Sequence changes at an antibody interface with a Pseudomonas racemase family protein

The target is an aspartate/glutamate racemase family protein from Pseudomonas: GVTDAGASTAMFLGHAYSVVTTLDRTVPLIEDRLKLSGLYDRCASVRASGLAVLELEEDPLRAVEAIVRQAELAVSQDKAEVICLGCGGMAGLDEQIRQRTGVPVVDGVTAAVTIAESLVRLGLSTSKVRTYATPRPKTIIGWPGRFGR

The starting binder is an antibody Fv, numbered sequentially along each chain: VH: DVQLQESGPSLVKPSQTLSLTCSVTGDSVSNSLWSWIRKFPGNRLEYMGYVNVRGVTAYNPSLKSRISITRDTSKNQYYLDLNSVTTEDTATYYCANSTFDYWGQGTLVTVSA VL: DIVLTQSPATLSVTPGNSVSLSCRASQSVSLWLHWYQQKSHESPRLLIKAASSRVSGIPSRFSGSGSGTDFTLSINSVETEDFGMYFCQQTLTSISTFGGGTKLEIK

All structures and effects of sequence changes are inferred from computational predictions, not measured.

The first round makes the swap H:T99S (H: and L: mark the binder's heavy and light chains, and target residues have no prefix). The threonine, in CDR-H3, only grazes E65. Applied to the starting sequence, H:T99S is predicted to favor binding. The serine rests against E65, and the backbone of H:L33 gains a hydrogen bond to E72, perhaps because losing a methyl group lets the loops settle closer. This variant becomes the parent sequence, on which swaps are made until another improves on it.

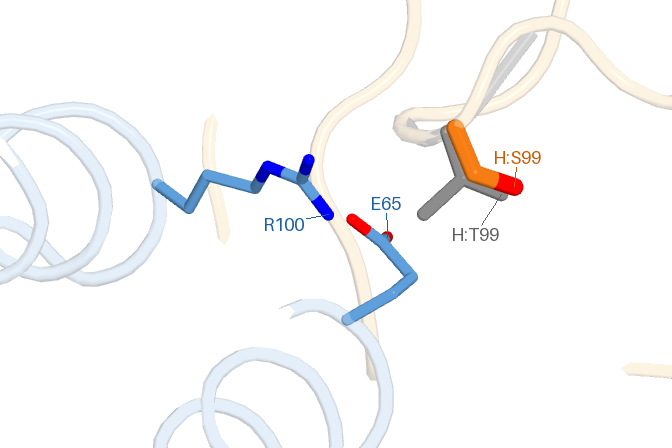
H:T99S beside E65 and R100, with the old binder laid onto the new pose, the old side chain gray, the new one orange and target residues blue. Throughout, dashed lines are the polar contacts of just the one model drawn; some don't hold up in repeat predictions, and the text doesn't count them.

Round two tests L:L92H in CDR-L3, where the leucine's backbone hydrogen-bonds to Q99. In this variant, predicted recognition of the target is intact. The histidine only brushes Q96 and Q99, which suggests that the bond is dispensable. The parent sequence stands.

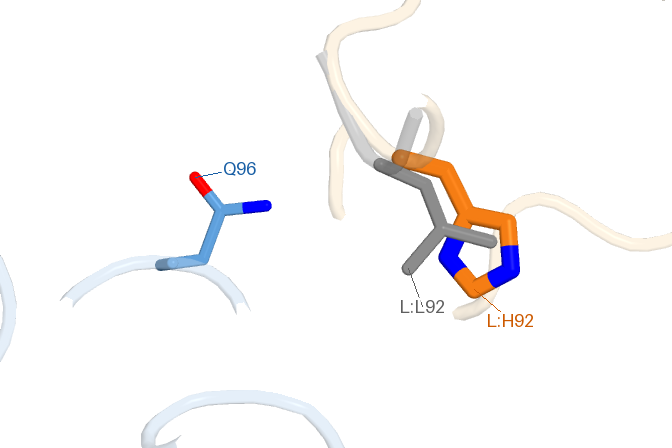
L:L92H near Q96.

Round three introduces H:V53H in CDR-H2. The valine nestles among E72, V75, S76 and T101, and its backbone hydrogen-bonds to that of R100. There is reason to expect that H:V53H makes binding far weaker. The binder can no longer be placed with confidence, so its contacts are unknown, but a polar ring plausibly fits badly in the valine's space. Valine stays.

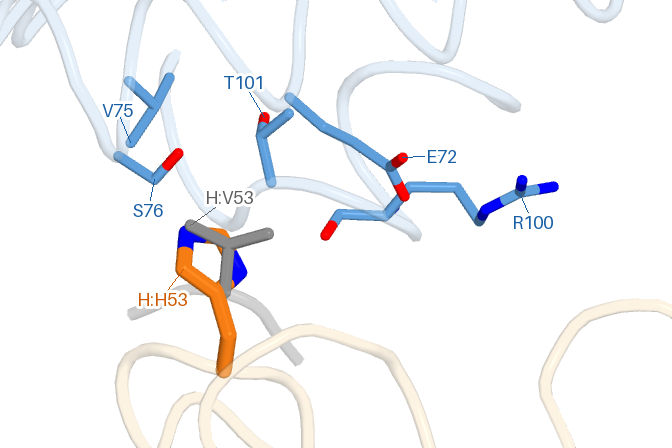
H:V53H among E72, V75, S76, R100 and T101.

In round four, H:S98D replaces a CDR-H3 serine that lies against R100 and hydrogen-bonds to it. Once the swap is introduced, the modelled interaction weakens. The aspartate forms a salt bridge with R69 but presses against the similarly charged E65, and H:S32 loses its hydrogen bond to E72. These costs probably outweigh the new bridge, and the swap is dropped.

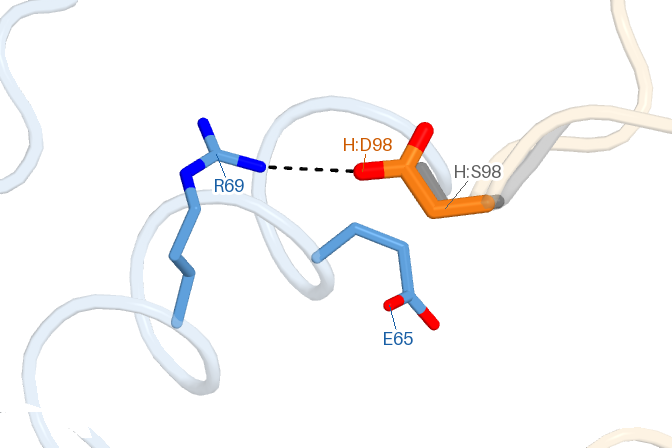
H:S98D with E65 and R69, the old binder laid onto the new pose.

Round five concerns L:L33F, at a CDR-L1 leucine with no stable target contact: predicted binding holds. The phenylalanine makes no lasting contact either, which likely explains the indifference. The parent sequence is unchanged.

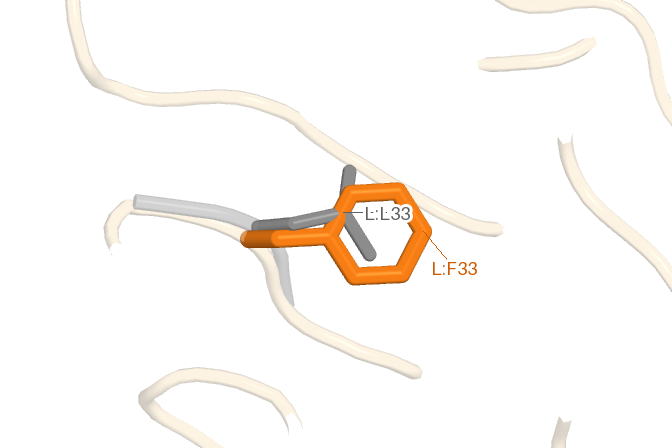
L:L33F, with no target residue close enough to draw.

Round six makes H:S30R in CDR-H1, where the serine lightly touches S76. With this swap, the computed interaction is undisturbed. Arginine meets S76 just as faintly and apparently finds no partner for its charge, so serine remains.

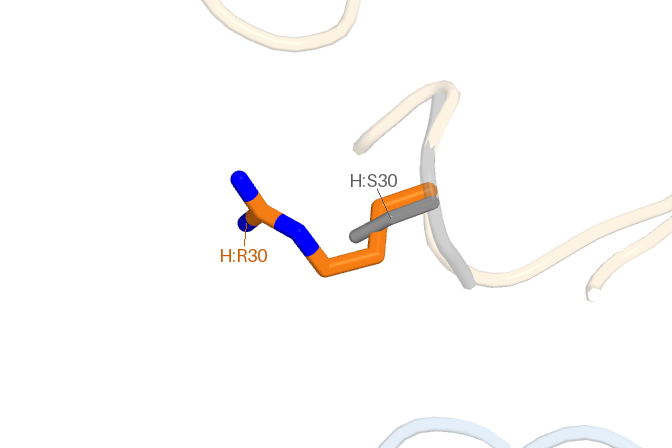
H:S30R, with no target residue near enough to be shown.

Round seven brings H:V56Q to a CDR-H2 valine that lacks any steady contact with the target. Applied to the parent sequence, the swap is predicted to favor binding. The glutamine lies against G102, and its greater length probably lets it reach a target loop that valine cannot. H:V56Q is carried forward.

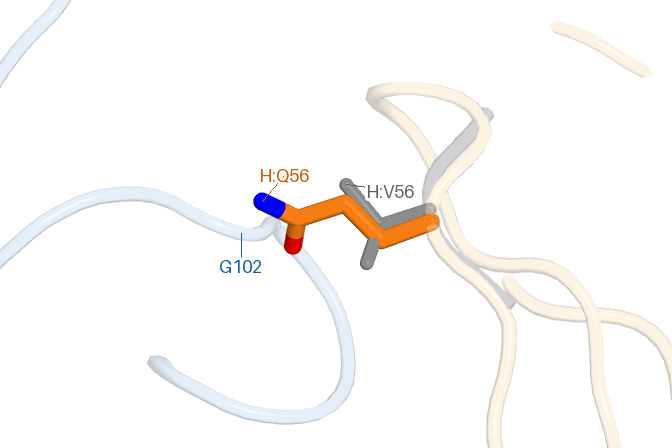
H:V56Q beside G102.

Round eight combines L:S53R+L:L92E. The CDR-L2 serine hydrogen-bonds to D59, while the leucine now only skims Q96 and Q99. In this variant, predicted recognition is poorer. The arginine forms a salt bridge with D59, and the glutamate has no stable contact. Across the interface, H:S98 gains a hydrogen bond to R100, but both it and H:L33 lose theirs to E72, and H:S99 leaves E65. The binder may shift at the heavy chain's expense, although neither swap can be blamed alone. Neither is kept.

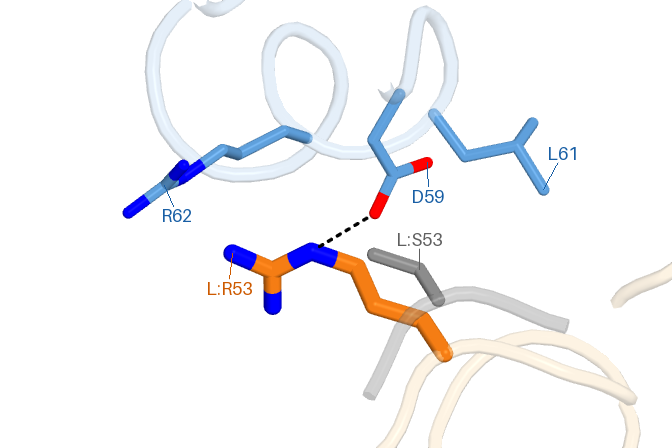
L:S53R with D59, L61 and R62.

Round nine tests L:S30G, at a CDR-L1 serine that grazes A91. There is reason to expect that it makes binding neither stronger nor weaker. Glycine has no steady contact, and H:S99 no longer rests on E65, suggesting that neither contact is essential. The parent sequence stands.

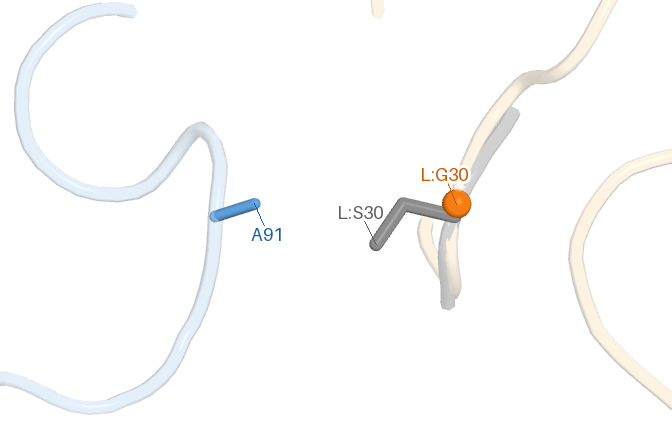
L:S30G near A91.

In round ten, H:N31E alters a CDR-H1 asparagine that leans on L73 and hydrogen-bonds to S76 and, through its backbone, to R69. Once it is introduced, the predicted interaction weakens. The glutamate keeps the R69 bond and adds one to Q77, but leaves L73 and merely rests against S76. H:L33 and H:S98 also lose their bonds to E72, so the longer, charged side chain may displace the neighboring loops. Asparagine is retained.

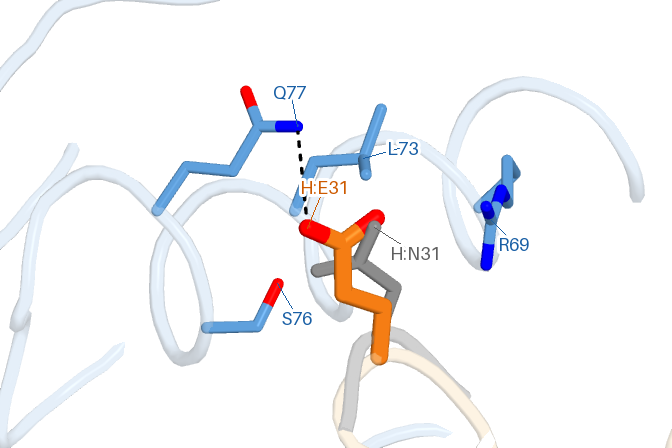
H:N31E with R69, L73, S76 and Q77.

Round eleven pairs L:A50Y+L:T93N, at a CDR-L2 alanine that brushes L61 and a CDR-L3 threonine that brushes Q99. For this pair, the prediction is that binding improves. The tyrosine covers L61, V64 and E65 and hydrogen-bonds to E65, while the asparagine remains marginal at Q99. The framework residue L:K49 gains a salt bridge with E65, and H:S98 trades packing against R100 for a hydrogen bond to it. A ring covering the helix's hydrophobic patch is the likelier cause, but the swaps are not separated. Both enter the parent sequence.

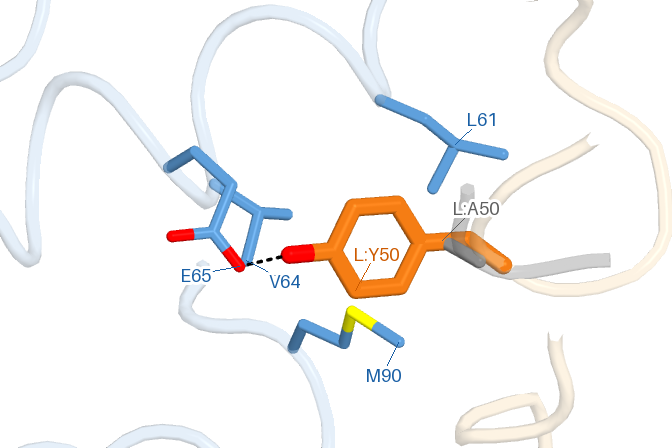
L:A50Y with L61, V64, E65 and M90.

Round twelve makes H:S98D+L:Y50A, replacing the serine now bonded to E72 and R100 and the tyrosine over L61, V64 and E65. Due to these swaps, the modelled interaction is severely undermined. The aspartate forms a salt bridge with R100 but sits near the acidic E72, and the alanine retains only L61. H:S32 loses its bond to E72, and H:R54 exchanges its backbone bond with T101 for simple packing. Repulsion and lost hydrophobic cover probably compound each other, and the pair is discarded.

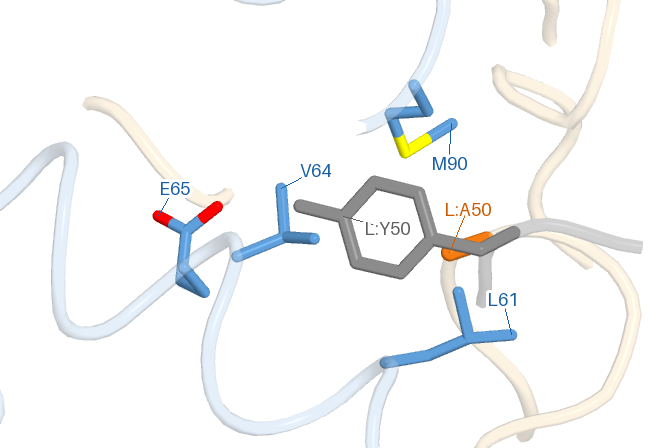
L:Y50A with L61, V64, E65 and M90.

Round thirteen tests H:S32N+H:L33N in CDR-H1. The serine hydrogen-bonds to E72, as does the backbone of the leucine, which also lies against R100. In this variant, predicted recognition is poorer. H:N32 only grazes R69 and E72, whereas H:N33 bonds to E72 and the backbone of R100. H:R54 loses its backbone bond with T101 and gains a bond to the backbone of G102. The new bonds seemingly fail to make up for the old, and the parent sequence stays.

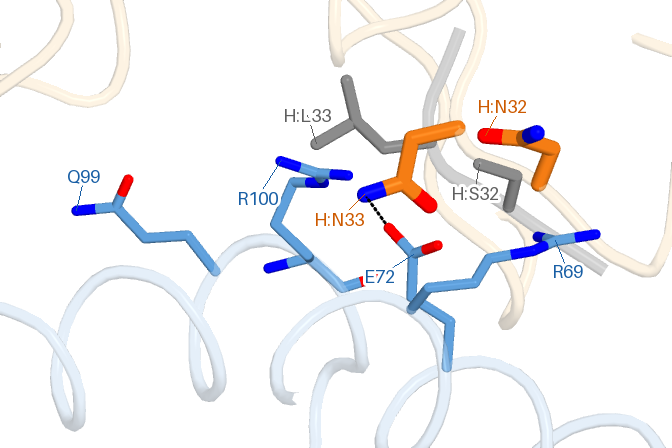
H:S32N+H:L33N with R69, E72, Q99 and R100.

Round fourteen introduces L:Y50L+L:N93L, changing the tyrosine on L61, V64 and E65 and the asparagine at the edge of Q99. There is reason to expect binding to be neither stronger nor weaker. L:L50 still covers L61 and V64 without engaging E65, and L:L93 skims Q99. Hydrophobic cover therefore seems to matter more than the tyrosine's hydrogen bond, though the second swap clouds the comparison. The pair is not adopted.

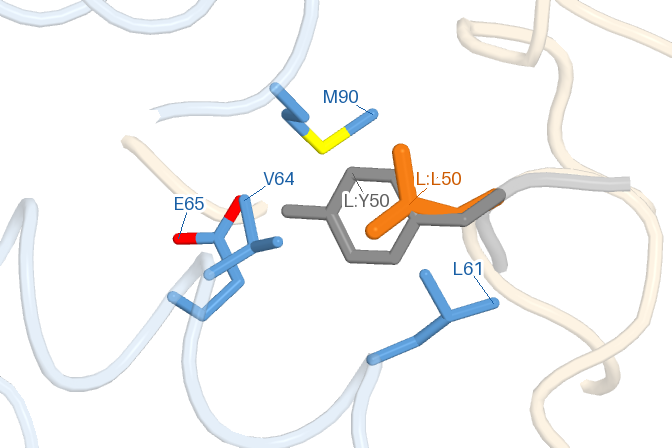
L:Y50L with L61, V64, E65 and M90.

Round fifteen repeats H:V53H on the current parent sequence, whose valine still sits among E72, V75, S76 and T101. Once it is introduced, the predicted interaction weakens greatly. The histidine keeps most of these contacts and the backbone bond with R100, but leaves E72. Despite some new packing elsewhere, H:D27 loses its salt bridge with R69, and H:N31 loses its backbone bond to R69 and its contact with L73. The larger ring likely levers CDR-H1 off the helix, and valine again stays.

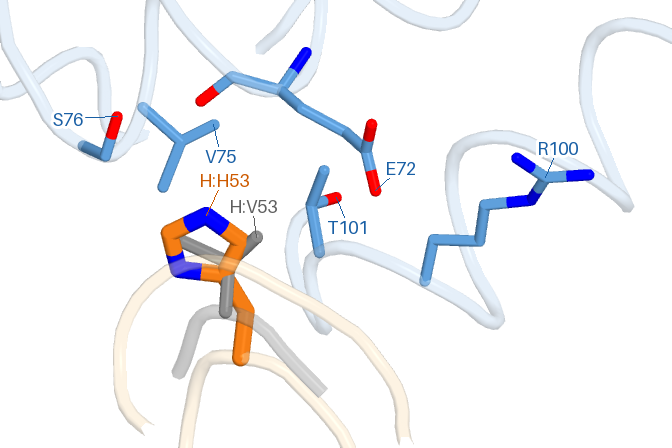
H:V53H with E72, V75, S76, R100 and T101.

Round sixteen concerns H:S32G+H:V53E, which replaces that same valine and the serine bonded to E72: predicted binding worsens sharply. The glycine scarcely reaches E72 and R100, and the glutamate lies against T101 and the like-charged E72. H:N31 loses its hold on R69 and L73, and H:L33 its bond to E72. Removing a partner of E72 while placing an acid beside it is plausibly costly twice over, although the shares are unknown. Both swaps are dropped.

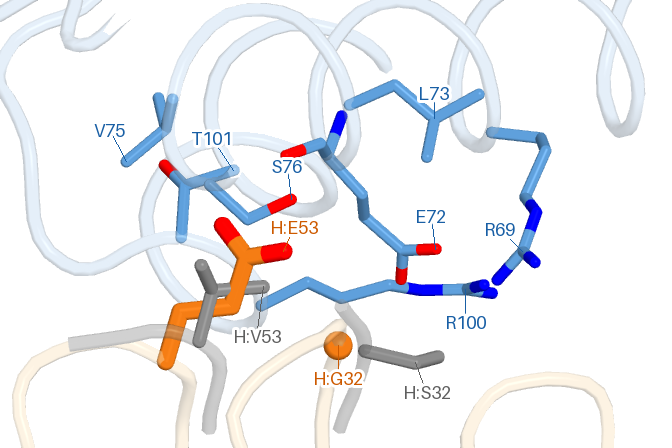
H:S32G+H:V53E with R69, E72, L73, V75, S76, R100 and T101.

Round seventeen makes H:S32N alone, at the serine bonded to E72. Due to this swap, the computed interaction is undermined. The asparagine only brushes R69 and E72, the backbone bonds from H:L33 to E72 and H:R54 to T101 disappear, and L:Y50 no longer rests on E65. Serine seems to be the size this hydrogen bond needs, and its replacement could by itself account for round thirteen. The swap is not kept.

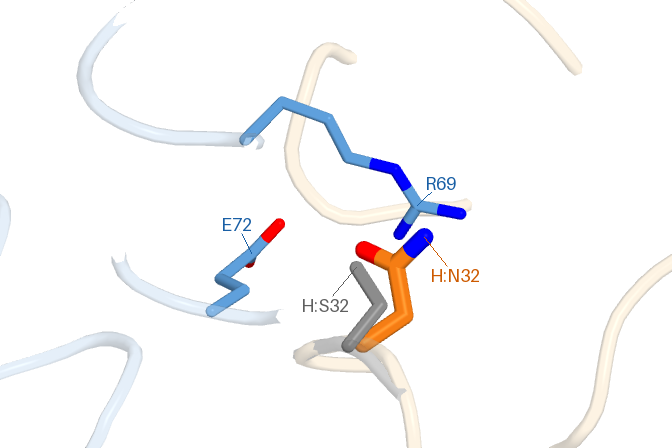
H:S32N with R69 and E72.

The best design carries H:T99S+H:V56Q+L:A50Y+L:T93N, has a confidently modelled interface and is predicted to bind far better than the start: VH: DVQLQESGPSLVKPSQTLSLTCSVTGDSVSNSLWSWIRKFPGNRLEYMGYVNVRGQTAYNPSLKSRISITRDTSKNQYYLDLNSVTTEDTATYYCANSSFDYWGQGTLVTVSA VL: DIVLTQSPATLSVTPGNSVSLSCRASQSVSLWLHWYQQKSHESPRLLIKYASSRVSGIPSRFSGSGSGTDFTLSINSVETEDFGMYFCQQTLNSISTFGGGTKLEIK

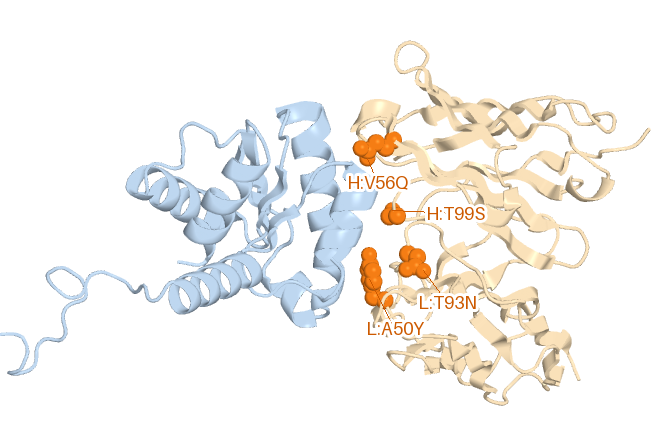
The final complex, with the target pale blue, the binder pale orange and side chains that differ from the start as orange spheres.

The predictions favor a binder that meets E72 and R100 with compact, uncharged residues: serines at H:32 and H:98 for hydrogen bonds, and valine at H:53 for close packing, supported by H:L33 and by asparagine at H:31. They also favor serine over threonine at H:99 and a glutamine at H:56 that reaches G102. On the light chain, a large hydrophobic residue at L:50, tyrosine or leucine, appears to suit L61 and V64. H:D27, H:R54, L:W32 and L:K49 contribute modelled contacts but are untested, while H:30, L:30, L:33 and probably L:93 tolerate the swaps tried. The predictions disfavor a bulky ring at H:53, a longer side chain at H:32 and acidic residues near E65 or E72, even where these gain a salt bridge.